Biochemist: What is the starting design, and how does it sit on its target?

Structural biologist: It is a nanobody against a polymerase nucleotidyl transferase domain-containing protein, possibly just one domain of it. All structures and effects here are computed predictions, and none is confirmed by experiment.

Biochemist: For reference, the target sequence is: MMPMPTVEQKIRWLVDDLQAYGPERIILFGSAARGEDDEASDLDVVIVKRTSTPFVQRGVDAVRHLRPALGAVDLFVYTPEEFQRMIEDESPFLQRAVTEGRVLYEKAA

The starting nanobody, numbered sequentially and not by an antibody scheme, is: QVQLVESGGGLVQAGASLRLSCAASGSISSYRNGIMGWYRQAPGKQRELVAAINIYFDLTNYADSVKGRFTISRDRAKNMVYLQMNSLKPEDTAVYYCNFFRLRSTSVGESWGQGTQVTVSS

Structure prediction before any mutation:
């Protein structure tokens, strides 16, 4: 019997699959980032990517890169400028997300 | 399944303000992580995004035509999303729709309200 992939295995697959999408940064948030998840749980992911694609369409482009074995992944794609504004606004929800978030990938400068 | 009901539309003069409300009900936990938005459609035009809010981060996004005049916000406890519309112009006349959208790698969840009419007279 094949075991289910671990959360860490899913994270590696996620980062590998998204390389062709060309992200600047990939951030895991939610229960998986807090270590409260199990192998059956969804992954909640923010992608920072320089793009001119309209906000609501971006996720459609990104999900096409993901292998089916990853299961359910919730994706949100923001530009660096949008993400920076989020940080600068000092939102209480953003502060929690940054504190609890786990950076999975960051493009080298 | 998420169900959405808009309210707060009406007829106002240019320069006035209105606040639209969108009550979300049904399987509330299923949209803990998604996008709530307001779209509008004027006669003879395509439906366009006005404002959106990411449910988890409360991160907002606005159409250029409404930046500085409209504000999207939410009340997490009441599962309400609001659109505060200030300095209204005749070109803001449209049916306004509340939307919930969640894109997962395995599925798309999308729900629309029935719409509420906003009419701005000159």
């Amino acid at each position: 019997m094949m075991p289910m992939p671990t959360v860490e295995q899913k994270i590696r697959w996620l980062v590998d699959d998204l390389q062709a999408y060309g992200p600047e940064r990939i951030i895991l948030f939610g229960s998986a980032a807090r270590g409260e998840d199990d192998e059956a749980s969804d992954l909640d992911v923010v992608i920072v990517k320089r793009t001119s694609t309209p906000f609501v369409q971006r996720g459609v482009d990104a999900v096409r890169h993901l292998r089916p074995a990853l299961g359910a992944v919730d994706l949100f794609v923001y530009t660096p400028e949008e993400f920076q504004r989020m940080i600068e606004d000092e939102s209480p929800f953003l502060q929690r997300a940054v504190t609890e978030g786990r950076v999975l990938y960051e493009k080298a400068a | 399944q998420v169900q959405l009901v808009e309210s707060g539309g009406g007829l106002v003069q240019a320069g006035a303000s209105l606040r639209l409300s969108c009550a979300a009900s049904g399987s509330i936990s299923s949209y803990r992580n998604g996008i709530m938005g307001w779209y509008r459609q004027a006669p003879g035009k395509q439906r366009e995004l006005v404002a959106a809010i990411n449910i988890y981060f409360d991160l907002t996004n606005y159409a250029d035509s409404v930046k500085g005049r409209f504000t999207i916000s939410r009340d997490r406890a009441k599962n309400m999303v609001y659109l505060q519309m200030n300095s209204l112009k005749p070109e803001d006349t449209a049916v306004y729709y509340c939307n919930f959208f969640r894109l997962r790698s395995t599925s798309v969840g999308e729900s629309w309200g029935q719409g509420t009419q906003v009419t701005v007279s000159s």

Structural biologist: CDR2 lies across a hydrophobic face that includes the target's F29, F55, F76, Y78 and M86. In CDR1, the binder's N33 hydrogen-bonds to D44 and D74 on the target's strands. CDR3 forms salt bridges with target aspartates and rests against a helix.

Biochemist: We begin with N54D in CDR2. What happens?

Structural biologist: It gives a predicted gain and becomes the working design. Both side chains hydrogen-bond to the target's Y78, but aspartate packs on F55 where asparagine lay against F76 and Y78. The binder's Y56 and F57 now reach target F76, and its R32 pairs with target D74 as N33 loses its hydrogen bond there. A charged acceptor may hold the tyrosine hydroxyl better, though the neighbouring shifts could also contribute.

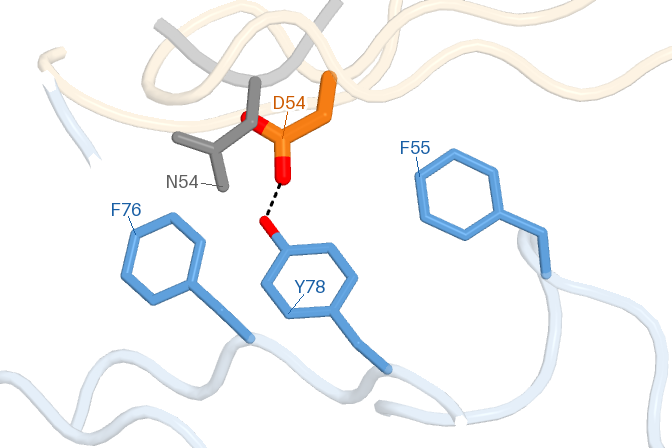
N54D with target F55, F76 and Y78, showing the old side chain in gray, the new one in orange and target residues in blue. These views use one predicted model apiece and draw its polar contacts as dashes; a bond that most other predictions lack is treated as absent in the text.

Biochemist: How does N33I in CDR1 fare?

Structural biologist: The prediction is a loss. Isoleucine touches the target's D74 and F76 just as asparagine does, so the contacts don't explain it. A polar side chain may simply be more comfortable beside a carboxylate.

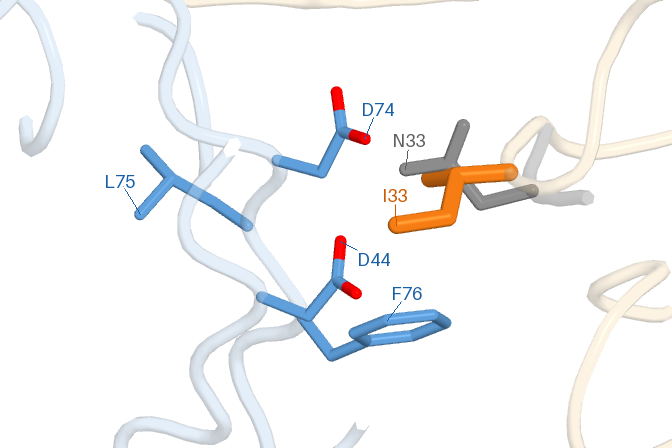
N33I with target D44, D74, L75 and F76.

Biochemist: And F57K, in CDR2?

Structural biologist: A large predicted loss. Phenylalanine nestles among the target's F29, V46, F76, Y78, F93, L94 and A97, with a backbone hydrogen bond to S91. With lysine, the binder cannot be placed reliably at all, plausibly because this oily pocket offers a charge no partner.

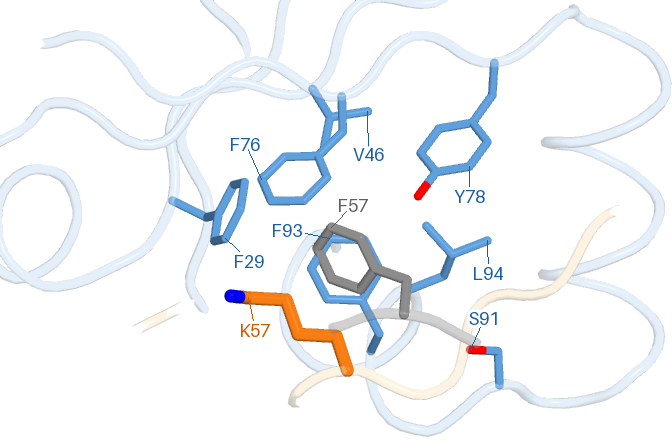
F57K with target F29, V46, F76, Y78, F93 and L94.

Biochemist: What does N33F do in CDR1?

Structural biologist: It brings a predicted loss. The ring keeps contact with target F76 and trades D74 for F29, D44 and V46. Meanwhile, the binder's R32 loses its salt bridge to target D74, and Y56 and F57 shift their packing. The added bulk seems to disturb useful neighbours.

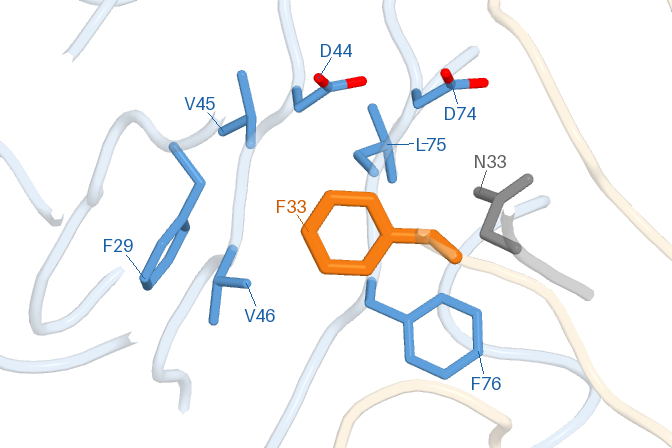
N33F with target F29, D44, V46, D74 and F76.

Biochemist: Next is D54I, in CDR2.

Structural biologist: The predicted loss is large. Isoleucine packs on the target's F55 and F76 but cannot hydrogen-bond to Y78. The binder's F57 also loses touch with target V46 and S91, which suggests that the polar link helps position the loop.

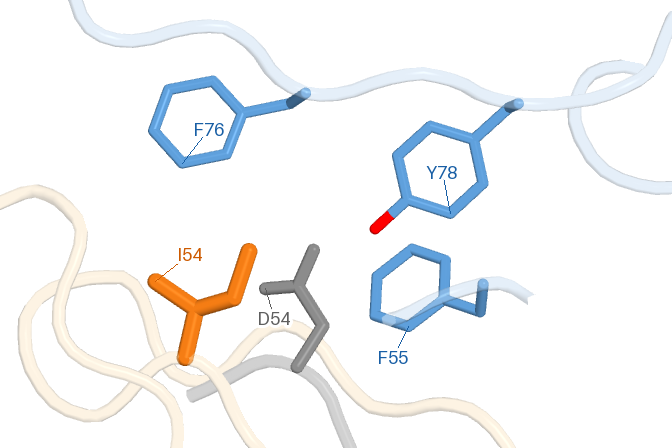
D54I with target F55, F76 and Y78.

Biochemist: What about L59P, further along CDR2?

Structural biologist: That comes out as a predicted loss. Leucine touches the target's F55, Y78, E82 and M86, while proline keeps only Y78 and M86. The salt bridge from binder R32 to target D74 also goes. Proline's constrained backbone may suit this loop poorly.

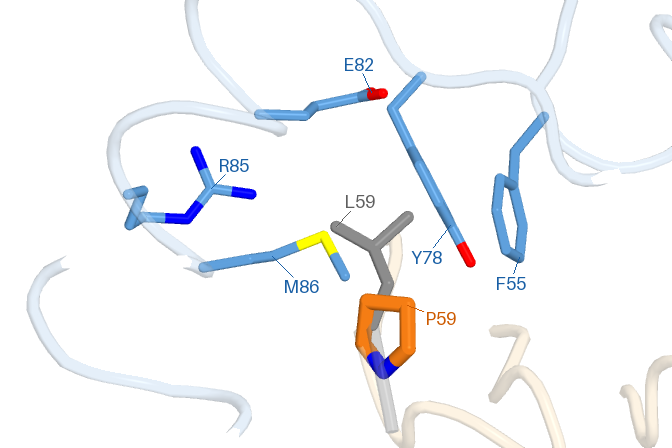
L59P with target F55, Y78, E82 and M86.

Biochemist: And L59V at the same position?

Structural biologist: Valine yields a predicted gain and is carried forward. It keeps the target's F55, Y78 and M86 and drops E82. The binder's D54 now packs on target Y78, and its F101 on target V56. A shorter side chain may let the surfaces settle together.

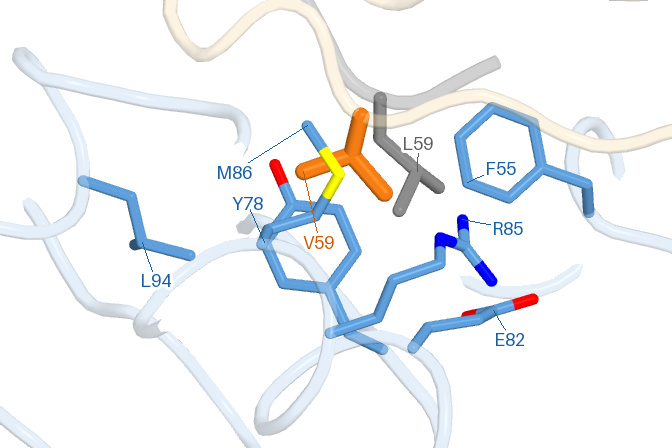
L59V with target F55, Y78, E82 and M86.

Biochemist: This round has R32K, in CDR1.

Structural biologist: It joins the working design with a predicted gain. Arginine forms salt bridges with the target's D44 and D74, whereas lysine bridges to D44 and just packs on D74. The binder's D54 picks up target F55, while its S105 lets go of target G71 and V73. The positive charge still complements this acidic patch, but the contacts don't show why lysine is preferred.

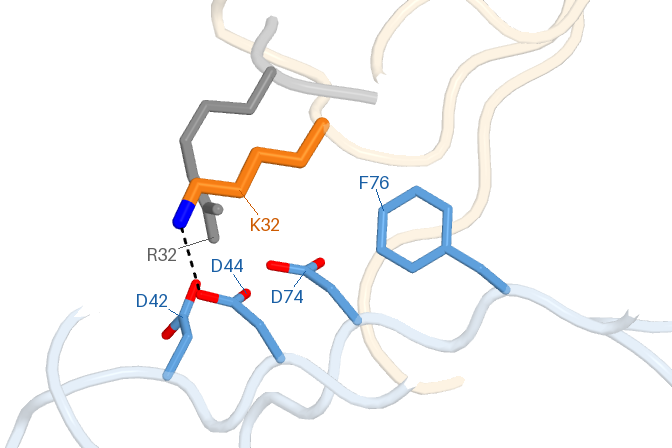
R32K with target D42, D44, D74 and F76.

Biochemist: What comes of L103F in CDR3?

Structural biologist: The prediction is essentially unchanged, so leucine stays. Either residue lies against G59, V60 and V63 on a target helix, which apparently accommodates the ring without rewarding it.

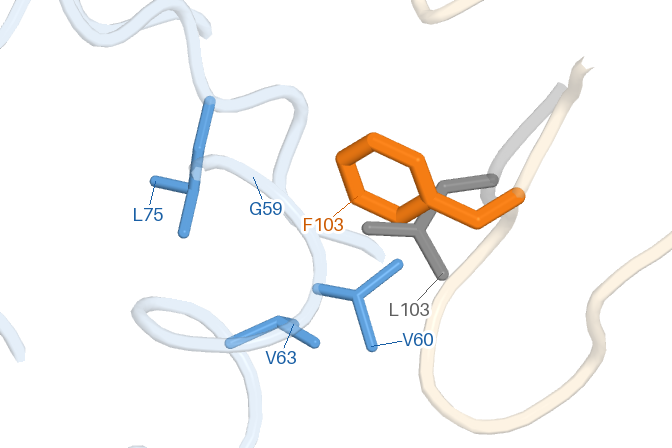
L103F with target G59, V60, V63 and L75.

Biochemist: How does V59L in CDR2 compare?

Structural biologist: It registers a predicted loss, matching the earlier comparison. Leucine again adds contact with the target's E82, while the binder's N61 loses its hydrogen bond to that glutamate and F101 leaves target V56. The longer side chain may crowd this spot.

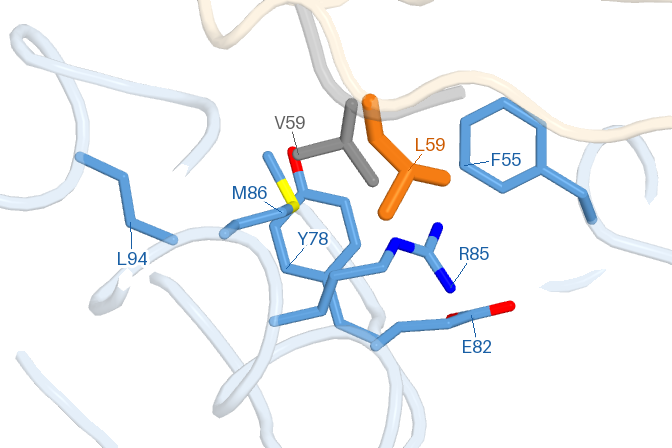
V59L with target F55, Y78, E82 and M86.

Biochemist: Now D54L, in CDR2?

Structural biologist: A large loss is predicted. Leucine touches target F76, giving up both F55 and the hydrogen bond to Y78. The binder's Y56 and F57 also lose some aromatic packing. Leucine resembles aspartate in shape, so polarity is probably what is missing.

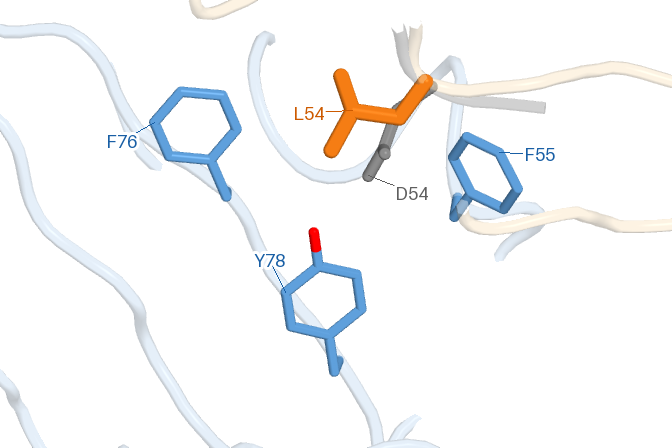
D54L with target F55, F76 and Y78.

Biochemist: And D54P there?

Structural biologist: That too is a large predicted loss. Proline keeps the target's F55 but loses Y78, and the binder's Y56 comes away from target F29 and F76. Like isoleucine and leucine, it offers the tyrosine no side-chain acceptor, which is a likely common cause.

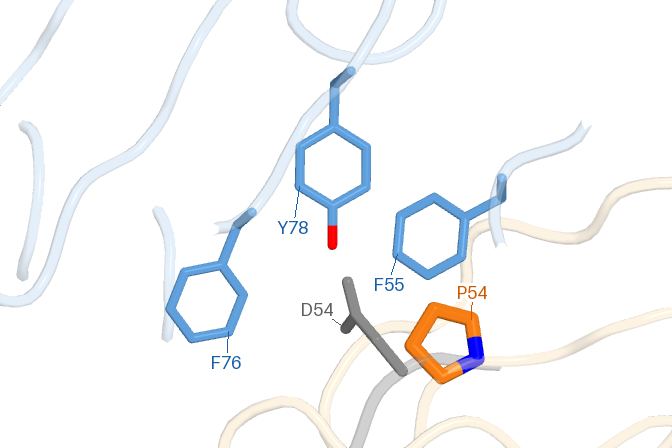
D54P with target F55, F76 and Y78.

Biochemist: What is the effect of K32N in CDR1?

Structural biologist: The result is a predicted loss. Asparagine gives up the salt bridge to target D44 and the contact with D74, and only grazes F76. It appears to lack the reach and charge that this patch favors.

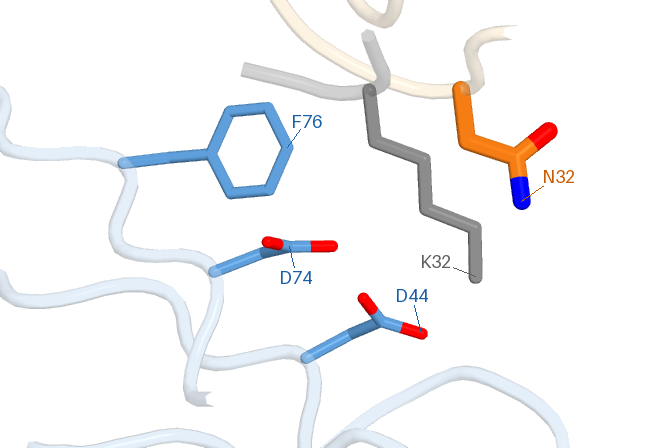
K32N with target D44, D74 and F76.

Biochemist: Where does F57A in CDR2 leave things?

Structural biologist: With a large predicted loss. Alanine touches the target's M86 but none of the pocket residues that surround phenylalanine. The binder's T60 and N61 also lose their hydrogen bonds to target R85 and E82, so filling the pocket may steady the rest of the loop.

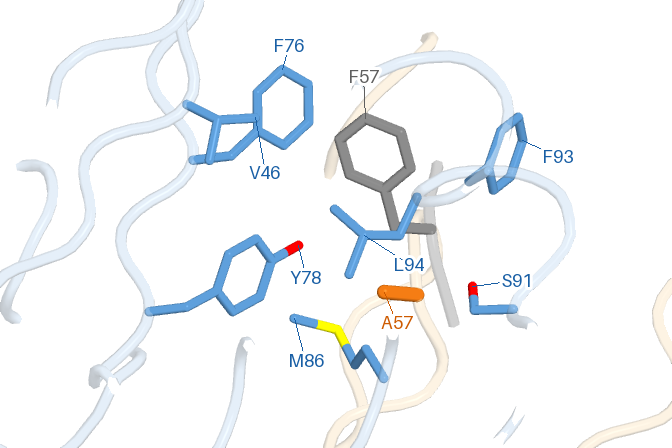
F57A with target V46, F76, Y78, M86, F93 and L94.

Biochemist: What about F57L?

Structural biologist: There is no clear predicted change, and phenylalanine stays. Leucine misses the target's V46 and A97 but retains F29, F76, Y78, F93, L94 and the backbone bond to S91. An aromatic ring seems optional if a hydrophobic side chain reaches far enough.

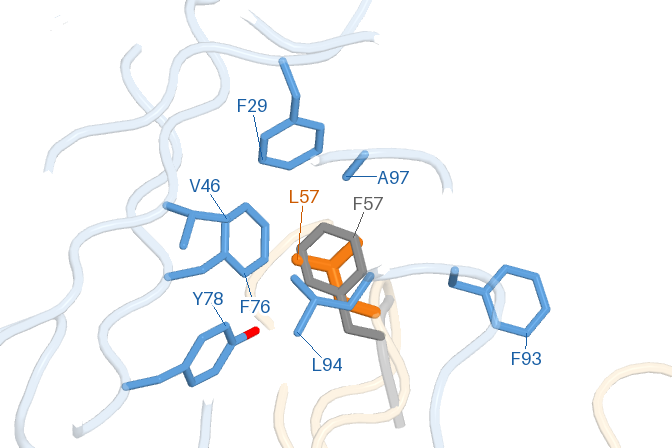
F57L with target F29, V46, F76, Y78, F93, L94 and A97.

Biochemist: And F57V?

Structural biologist: Valine produces a large predicted loss. It touches only the target's Y78 and M86, and the backbone bond to S91 is gone. Although hydrophobic, it is probably too short to occupy the pocket, much like alanine.

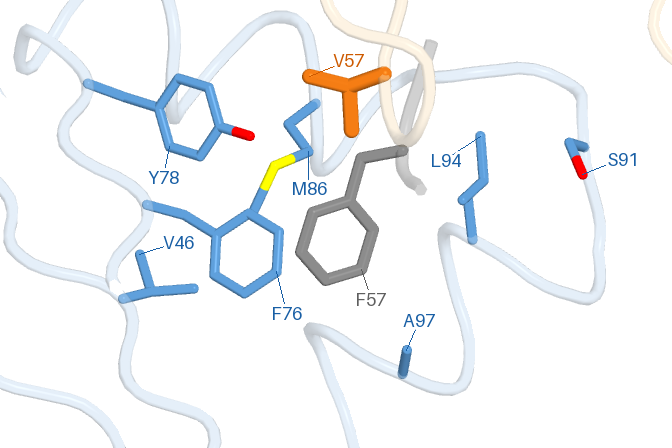
F57V with target V46, F76, Y78, M86, S91 and L94.

Biochemist: In CDR1, how does K32D fare?

Structural biologist: The predicted loss is a large one. Aspartate makes no lasting contact where lysine met the target's D44 and D74. Repulsion from those acids would explain why reversing the charge costs more than removing it. The binder's S105 regains hydrogen bonds to the target backbone, as in several other losing variants, without making up the difference.

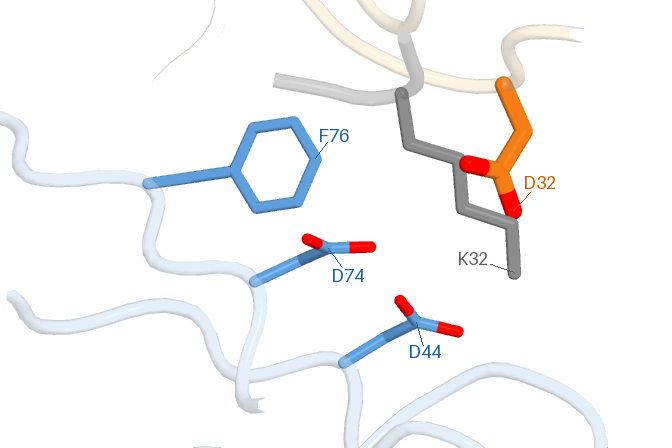
K32D with target D44, D74 and F76.

Biochemist: And N33D, next door?

Structural biologist: It shows a predicted loss. Aspartate still packs on the target's F76 but puts a negative charge close to D74, which is probably unfavorable. With isoleucine and phenylalanine also losing, the position seems to prefer something small, polar and neutral.

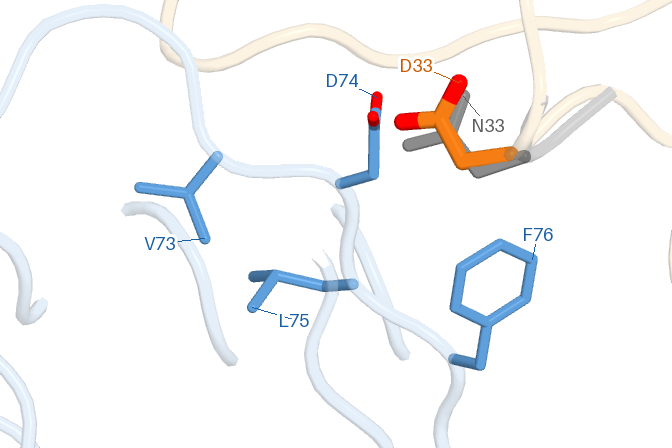
N33D with target V73, D74, L75 and F76.

Biochemist: What does V59G do in CDR2?

Structural biologist: The prediction stays about level, so valine remains. Glycine only brushes the target's F55, Y78 and M86, and the binder's D54 stops packing on target Y78. Valine's own packing may therefore matter less than avoiding leucine's bulk or proline's rigidity.

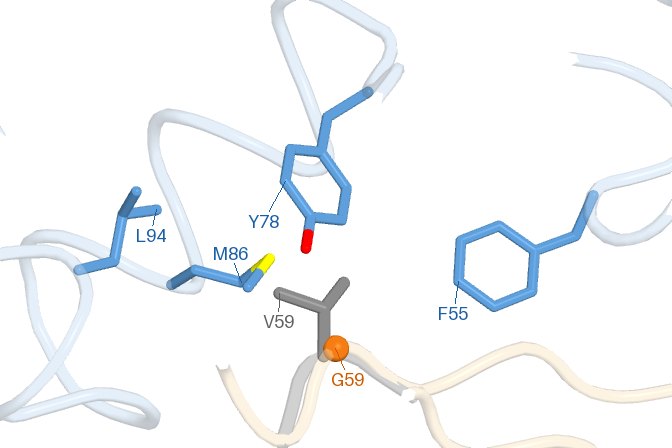
V59G with target F55, Y78, M86 and L94.

Biochemist: Which design is best overall?

Structural biologist: R32K/N54D/L59V, with a large predicted gain over the start and a confidently modelled interface. Its sequence is: QVQLVESGGGLVQAGASLRLSCAASGSISSYKNGIMGWYRQAPGKQRELVAAIDIYFDVTNYADSVKGRFTISRDRAKNMVYLQMNSLKPEDTAVYYCNFFRLRSTSVGESWGQGTQVTVSS

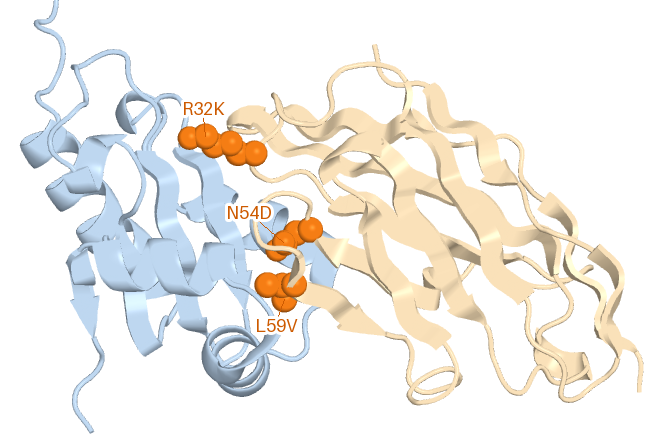
The whole final complex, with the target in pale blue, the binder in pale orange and side chains that differ from the start as orange spheres.

Biochemist: So what does this target want from a binder?

Structural biologist: The predictions favor an interface centered on CDR2. Binder position 57 needs a hydrophobic side chain long enough for the pocket around target F29, F76, Y78, F93 and L94. Phenylalanine or leucine serves, while alanine, valine and lysine fare badly. Binder position 54 needs a hydrogen-bond acceptor for target Y78, with aspartate ahead of asparagine and nonpolar residues far behind. At binder position 59, valine or glycine is preferred to leucine or proline.

In CDR1, the predictions favor a positive charge at position 32, preferably lysine, facing the target's D44 and D74, with asparagine at 33. In CDR3, leucine and phenylalanine at 103 suit the target helix about equally. The main things to avoid are leaving the pocket unfilled, losing the hydrogen bond to the target's Y78, and putting negative charge beside its acidic patch.